# A nanobody against a SpoVT-AbrB domain-containing protein

Target sequence: MKATGIVRRIDDLGRVVIPKEIRRTLRIREGDPLEIFVDREGEVILKKYSPIGELGDFAKEYADSLYEATGHIACIADRDVIIAVSGASKKEYLNKPIWSSIEQAMAERKTVQLKAGEGKPDEDEEHVKLTSQVAAPIIAEGDPIGAVILMSKDPNVKMGDLELKLVETAAGFLAKQMEQ

Starting nanobody (VHH): EVQLVESGGGLVQPGGSLRLSCAASGFPFVFALMSWVRQAPGKGLEWIGRIILDEVLDYNPSLKSLVTISRDNSKNTLYLQMNSLRAEDTATYYCAKGRVPYGDPSSYLAALTYWGQGTTVTVSS

Predicted starting complex, target first:
Amino acid sequence: MKATGIVRRIDDLGRVVIPKEIRRTLRIREGDPLEIFVDREGEVILKKYSPIGELGDFAKEYADSLYEATGHIACIADRDVIIAVSGASKKEYLNKPIWSSIEQAMAERKTVQLKAGEGKPDEDEEHVKLTSQVAAPIIAEGDPIGAVILMSKDPNVKMGDLELKLVETAAGFLAKQMEQ
Amino acid sequence: EVQLVESGGGLVQPGGSLRLSCAASGFPFVFALMSWVRQAPGKGLEWIGRIILDEVLDYNPSLKSLVTISRDNSKNTLYLQMNSLRAEDTATYYCAKGRVPYGDPSSYLAALTYWGQGTTVTVSS
């Protein structure tokens, strides 16, 4: 546990402000769900909540099925990191931060398609810049909670209507699983 | 464990129709590339068609006028509708699961990794 030196008062409605610096460092955004824990020593602990992360094995199973059907690298992401990968090394993708096309799909609530080499020139995204990809947001009750991604490192691969339909269908199915 | 169980085979007269079913379990059926394949007595395997989601990717051109592939993703069931059946359509019919191969149709059978036990259709007067 790391001391910040920051003190805040709780108000009469039980609210406390998480300082902007802490929110920025931990990637806590407006509307993000936080899970509240109380430990045995009486401390209140706030953790980022990943709704799609609760689907763990199901997310991997969907990624495996998409990879098997298409031969393309398949990923499932939550709001922050890749939580499942098939067709590529786990070390390369699993638990790595999401990149700009995934963030765009969630922010815009629509499928993003990029050809290899398209998108923002960003050095911390170099490992994904050379891929063609489609990314569909997972929308549960109006909230983007993650994304489904198909991508290929082969510059000759063109992703078309089938891949778009697959990622959108998988995103819809995963969203429906969260409602139950 | 992937399981594929065909049903609906039997004896049918020439000119008749038959609908085969394939009950699937053990995998996310909606995303799977599913195929129908048949084998006439004493013959090799003959690919019939491939479907993913609700979209048929392709049919064997020699069979396209005789068959319709569909699926019900809510019931995890694949269907093969056959019409105007002929004696030469007598075969064991299999459903199979695999992936979309790169290349031409000669590779489609090799891409199939899980097979059902098959259901036999006999077309005879």

The site on this SpoVT-AbrB domain-containing protein was mostly helical, spanning target E61 to G71 and L162 to F173. Initially, the binder's CDR1 loop bridged these stretches, CDR2 lay along the second, and CDR3 met target E68 and A69. Numbering is sequential along each chain, with no antibody scheme.

All structures here, and every gain, loss or neutral result, were estimated by computation rather than measured. Each mutant was built from and compared with the incumbent, the best design up to that point.

## The binding loops along the helices

P28→I in CDR1 with V100→N in CDR3 was a predicted gain and became the incumbent. Isoleucine kept proline's contacts with target E61, Y62 and S65, and asparagine kept the backbone hydrogen bond to target A69. Nearby, binder Y102 gained packing and a hydrogen bond with target H72. Neither mutation could be credited separately.

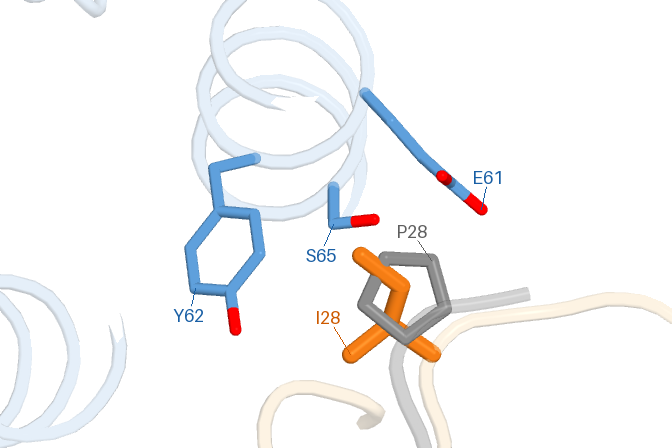
P28→I beside target E61, Y62 and S65, with the old side chain gray, the new one orange and target residues blue. The close-ups each come from a single predicted structure, whose polar contacts are dashed; the text counts only contacts that most of the models share.

L53→N in CDR2 was far less likely to bind, by the model. Leucine had rested against target K165, L166 and T169, whereas the mutant could not be placed reliably. A polar amide was probably a poor cover for this largely nonpolar surface.

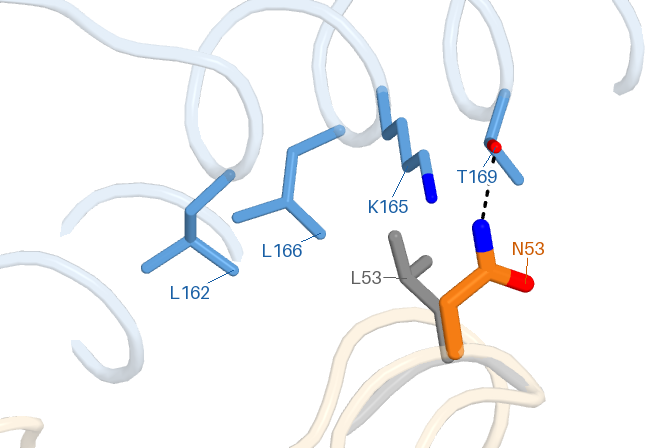
L53→N with target L162, K165, L166 and T169.

I28→P, with Y102→Q and A110→S in CDR3, was predicted to be harmless, and the incumbent stayed. Binder positions 28 and 31 both lost target S65. Glutamine gave up tyrosine's hydrogen bonds to target H72 and E163 and only grazed T70 and G71, while position 110 remained outside the interface. A new contact between binder L33 and target A69 may have offset the losses.

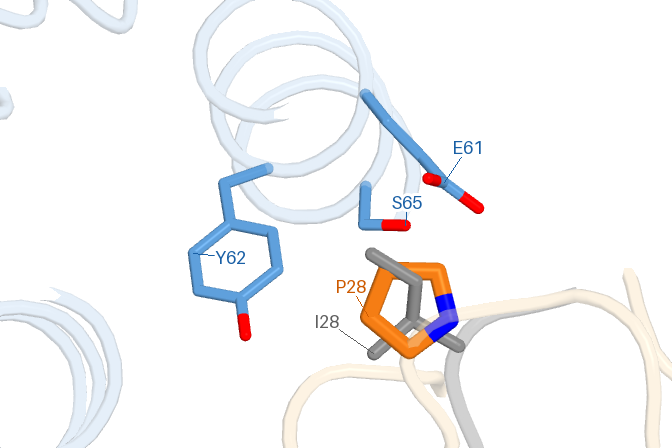
I28→P with target E61, Y62 and S65.

The predicted effect of I28→D with N100→I was negative. Aspartate hydrogen-bonded to target S65 but lost E61 and Y62, while I100 kept the backbone bond and added packing against target A69 and T70. An acid near target E61 was a plausible cause, though it was not tested alone.

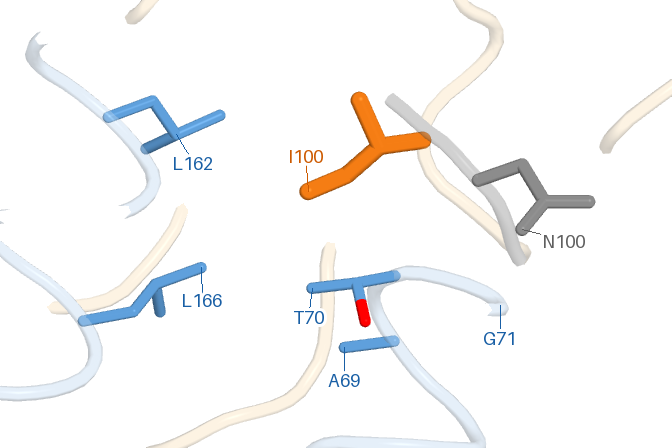
N100→I with target A69, T70, G71, L162 and L166.

Pairing I28→L with V30→A in CDR1 made no clear predicted difference and was not retained. Leucine reached the same target residues as isoleucine. The smaller alanine lost most of valine's contact with target F173, and binder F31 lost target S65, suggesting that neither contact was essential.

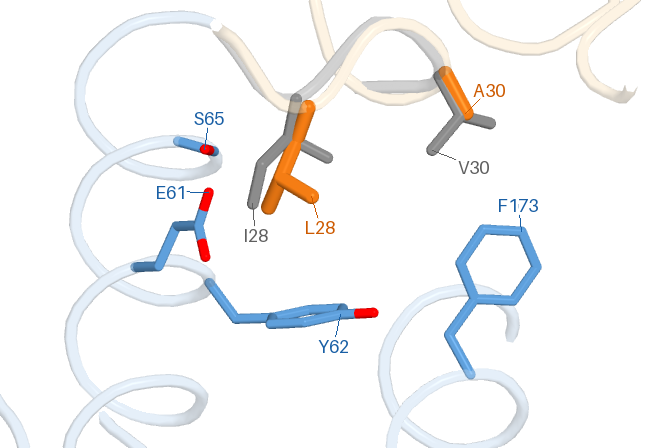
I28→L and V30→A with target E61, Y62, S65 and F173.

I28→P with E55→I in CDR2 was neutral by the model, so the incumbent stood. Proline kept isoleucine's contacts, but I55 replaced a salt bridge to target K165 with only a glancing approach to L162 and K165. The bridge apparently contributed little, as often happens where water competes for charges.

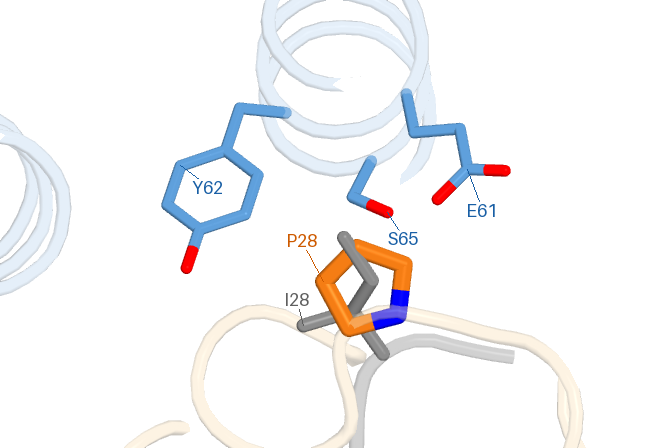
I28→P beside target E61, Y62 and S65.

I28→Y with L53→V brought a large predicted loss. Tyrosine preserved the contacts at 28 and added a hydrogen bond to target E61, while the shorter valine no longer reached target L166. Losing that hydrophobic contact was a likely cost, although tyrosine's bulk could also have mattered.

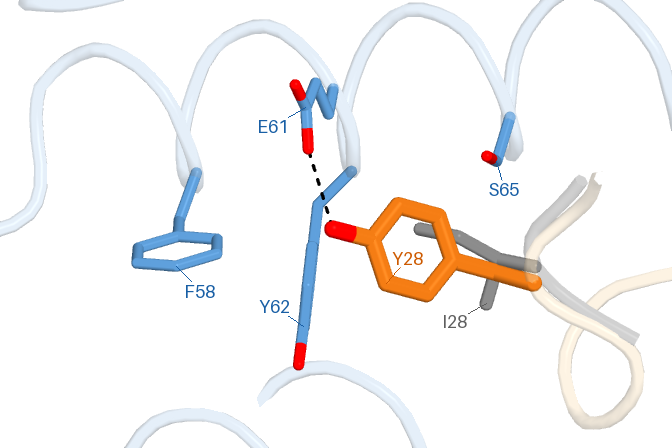
I28→Y with target F58, E61, Y62 and S65.

## CDR1 and CDR2 around target Y62 and L166

F31→L in CDR1 was predicted to be helpful and was carried forward. Like phenylalanine, leucine touched target Y62, S65, L66, T169 and A170, and binder V30 now reached target T169 too. The smaller, more flexible side chain may have fitted more comfortably between the helices while remaining hydrophobic.

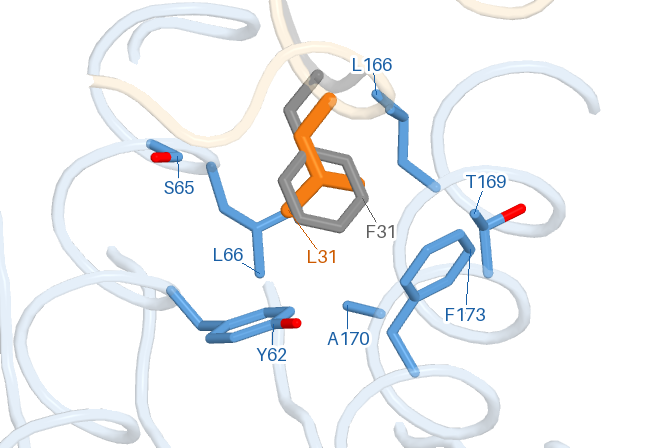
F31→L among target Y62, S65, L66, T169 and A170.

The mutant combining I28→P, L31→F and CDR2's V56→T was expected to be a much weaker binder. Proline added a backbone hydrogen bond to target S65, phenylalanine exchanged target S65 for F173, and position 56 still had no lasting contact. Binder V30 lost target T169, and N100's backbone bond moved from target E68, its partner in the incumbent, to A69. Undoing the leucine probably contributed, but the contacts did not explain the size of the drop.

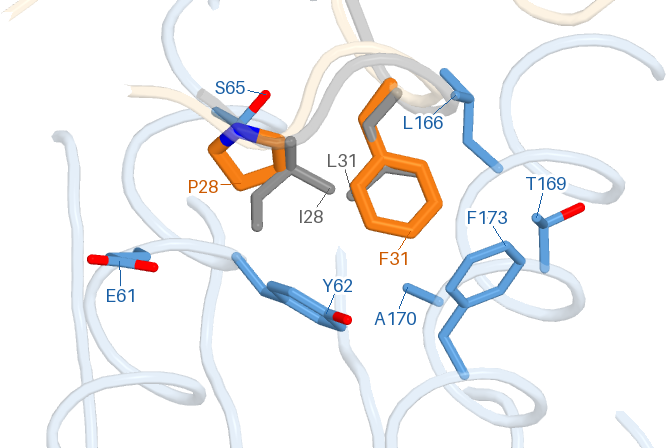
L31→F and I28→P with target E61, Y62, S65, T169, A170 and F173.

I28→R with L53→Q was predicted to be very harmful. The old side chains had covered target Y62 and L166, respectively, and no dependable arrangement emerged for the mutant. This echoed the earlier amide at 53, though arginine could have shared the blame.

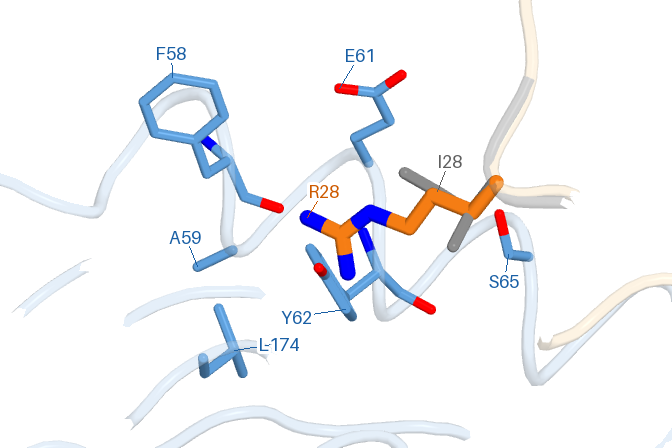
I28→R, laid onto the incumbent's pose, with target F58, E61, Y62 and S65.

Shortening a CDR2 side chain with I52→V gave a predicted loss. Valine kept target L162 but lost L166, and binder Y102 came away from target T70. Isoleucine's extra carbon seemed necessary to span the neighbouring target leucines.

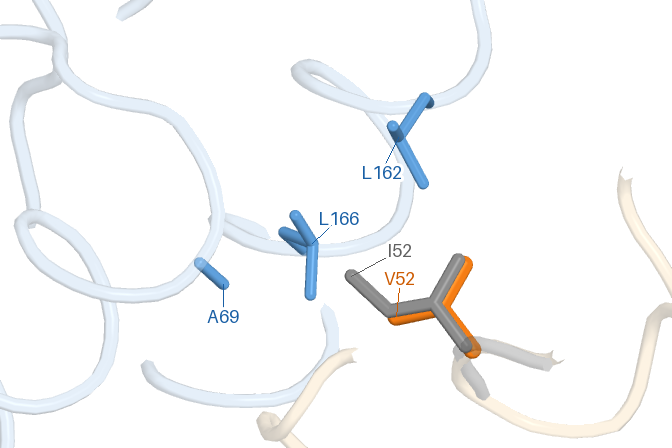
I52→V with target A69, L162 and L166.

On its own, I28→R was less likely to bind, by the model. Arginine kept isoleucine's contacts, reached target F58 and formed a salt bridge with E61. Elsewhere, however, binder V30 lost target T169, R99 lost target E68, and N100's backbone bond switched to target A69. Those rearrangements may have outweighed the new charge pair.

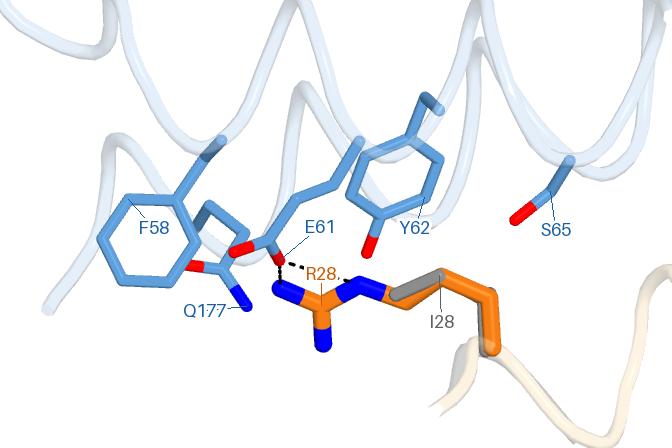
I28→R with target F58, E61, Y62, S65 and Q177.

## The flanks at target E68 and K165

R99→L in CDR3 had a neutral predicted effect and was not adopted. Arginine had leaned against target Y67 and E68, and leucine kept only E68. Binder Y102 also lost target T70 and its hydrogen bond to E163. A positive charge at 99 appeared dispensable, even beside a glutamate.

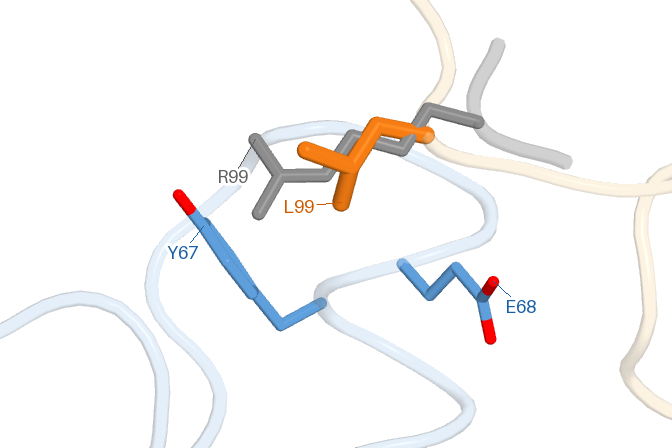
R99→L with target Y67 and E68.

With L53→V alone, the mutant was expected to be a weaker binder. Valine retained target K165 but lost L166 and T169. Since valine is also nonpolar, the position seemed to need leucine's reach and shape as well as its hydrophobicity.

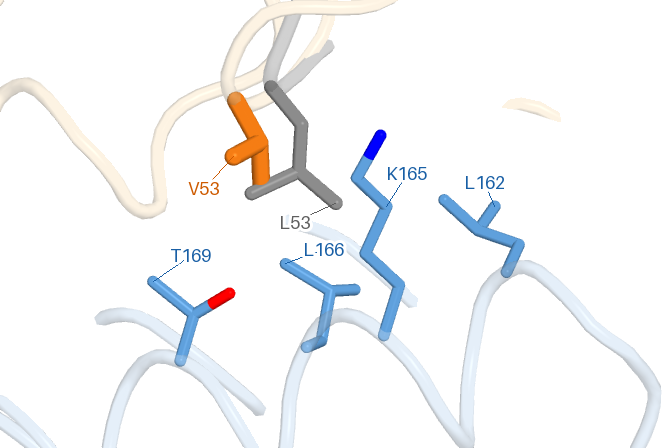
L53→V with target L162, K165, L166 and T169.

E55→I, Y102→Q and CDR3's T113→D together had a positive predicted effect, and all entered the incumbent. I55 gave up the salt bridge to target K165. Y102 had touched target T70 and H72 and bonded to E163, whereas Q102 hydrogen-bonded to the T70 backbone. Binder N100 gained packing against target A69, and I28 lost target S65.

Position 113, previously out of contact, now put a negative charge near target E68, which is normally unfavorable. A better seating of CDR3 might have compensated, but the contacts did not settle this and no single mutation could take the credit.

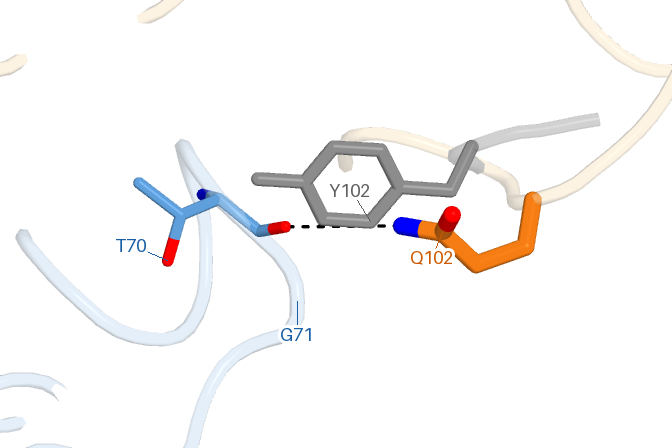
Y102→Q, with the old binder laid onto the new pose, beside target T70 and G71.

G98→R with N100→I, both in CDR3, was far less likely to bind, by the model. Glycine had only skirted target E68, and arginine formed a salt bridge with it. However, I100 lost all of asparagine's contacts, including hydrogen bonds to the backbone of target E68 and A69, and the binder shifted, rearranging CDR1's contacts. Because I100 had stayed in contact in an earlier mutant, replacing the small, flexible glycine may have displaced the loop.

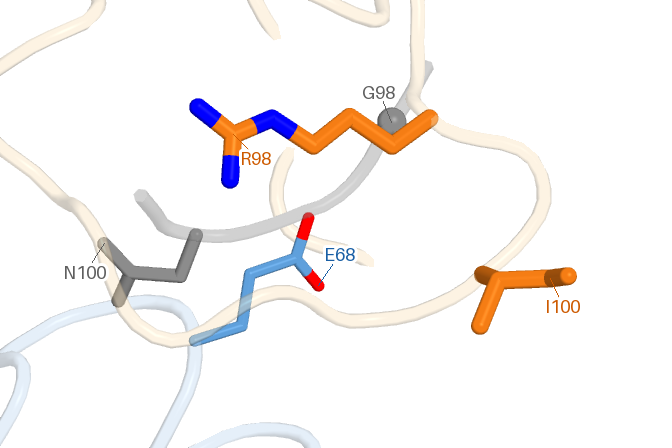
N100→I and G98→R, with the old binder laid onto the new pose, beside target E68.

I55→Y with N100→R was predicted to be harmless and left the incumbent in place. Tyrosine settled against target L162 and K165 and hydrogen-bonded to D161. Arginine kept the backbone bond to target E68 and the nearby packing but lost the bond to A69, while binder Q102 lost its bond to target T70. Gains and losses may have cancelled.

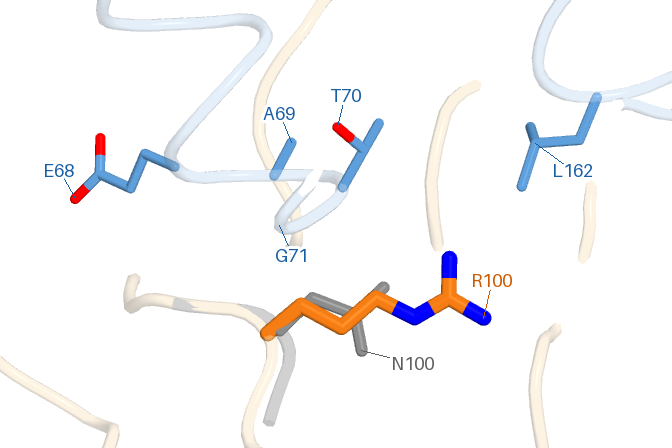
N100→R with target E68, A69, T70, G71 and L162.

L31→E with R99→H produced a large predicted loss. Position 99 hardly met target E68 before or after. Glutamate stayed among target Y62, L66 and T169 and hydrogen-bonded to the A170 backbone, but binder V30, I52 and N100 each lost some packing. Burying a charge in nonpolar surroundings was the likelier cause, though it was not isolated.

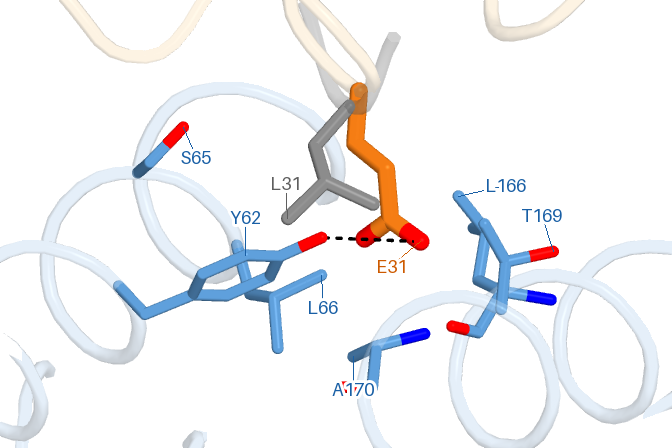
L31→E among target Y62, S65, L66, L166, T169 and A170.

## The whole interface

The best design overall carried P28→I, F31→L, E55→I, V100→N, Y102→Q and T113→D. Its interface was confidently predicted, and it was far more likely to bind than the starting nanobody, by the model.

Final sequence: EVQLVESGGGLVQPGGSLRLSCAASGFIFVLALMSWVRQAPGKGLEWIGRIILDIVLDYNPSLKSLVTISRDNSKNTLYLQMNSLRAEDTATYYCAKGRNPQGDPSSYLAALDYWGQGTTVTVSS

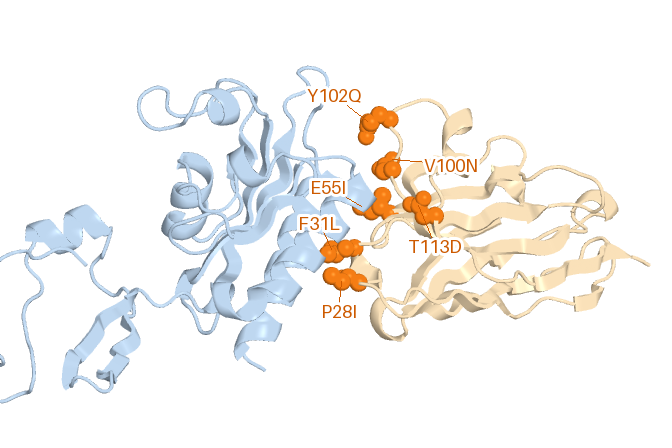
The final complex, with the target pale blue, the binder pale orange and side chains that differ from the start as orange spheres.

The predictions favored a hydrophobic core of well-sized side chains: leucine over phenylalanine at binder position 31 between the helices, with I52 and L53 long enough to reach target L166. At binder 28, they favored a moderately sized nonpolar residue against target E61 and Y62. In the preferred CDR3, the amides N100 and Q102 hydrogen-bonded to the target backbone from E68 to T70, while binder K97, never varied, paired with target E68. Binder positions 30, 55 and 99 appeared more tolerant.

The predictions argued against shortening 52 or 53, and against mutants with a polar residue at 53, a charge at 28 or 31, or arginine replacing G98, although several of these were seen only in combination. A new salt bridge or hydrogen bond did not ensure a predicted gain when the surrounding fit was disturbed.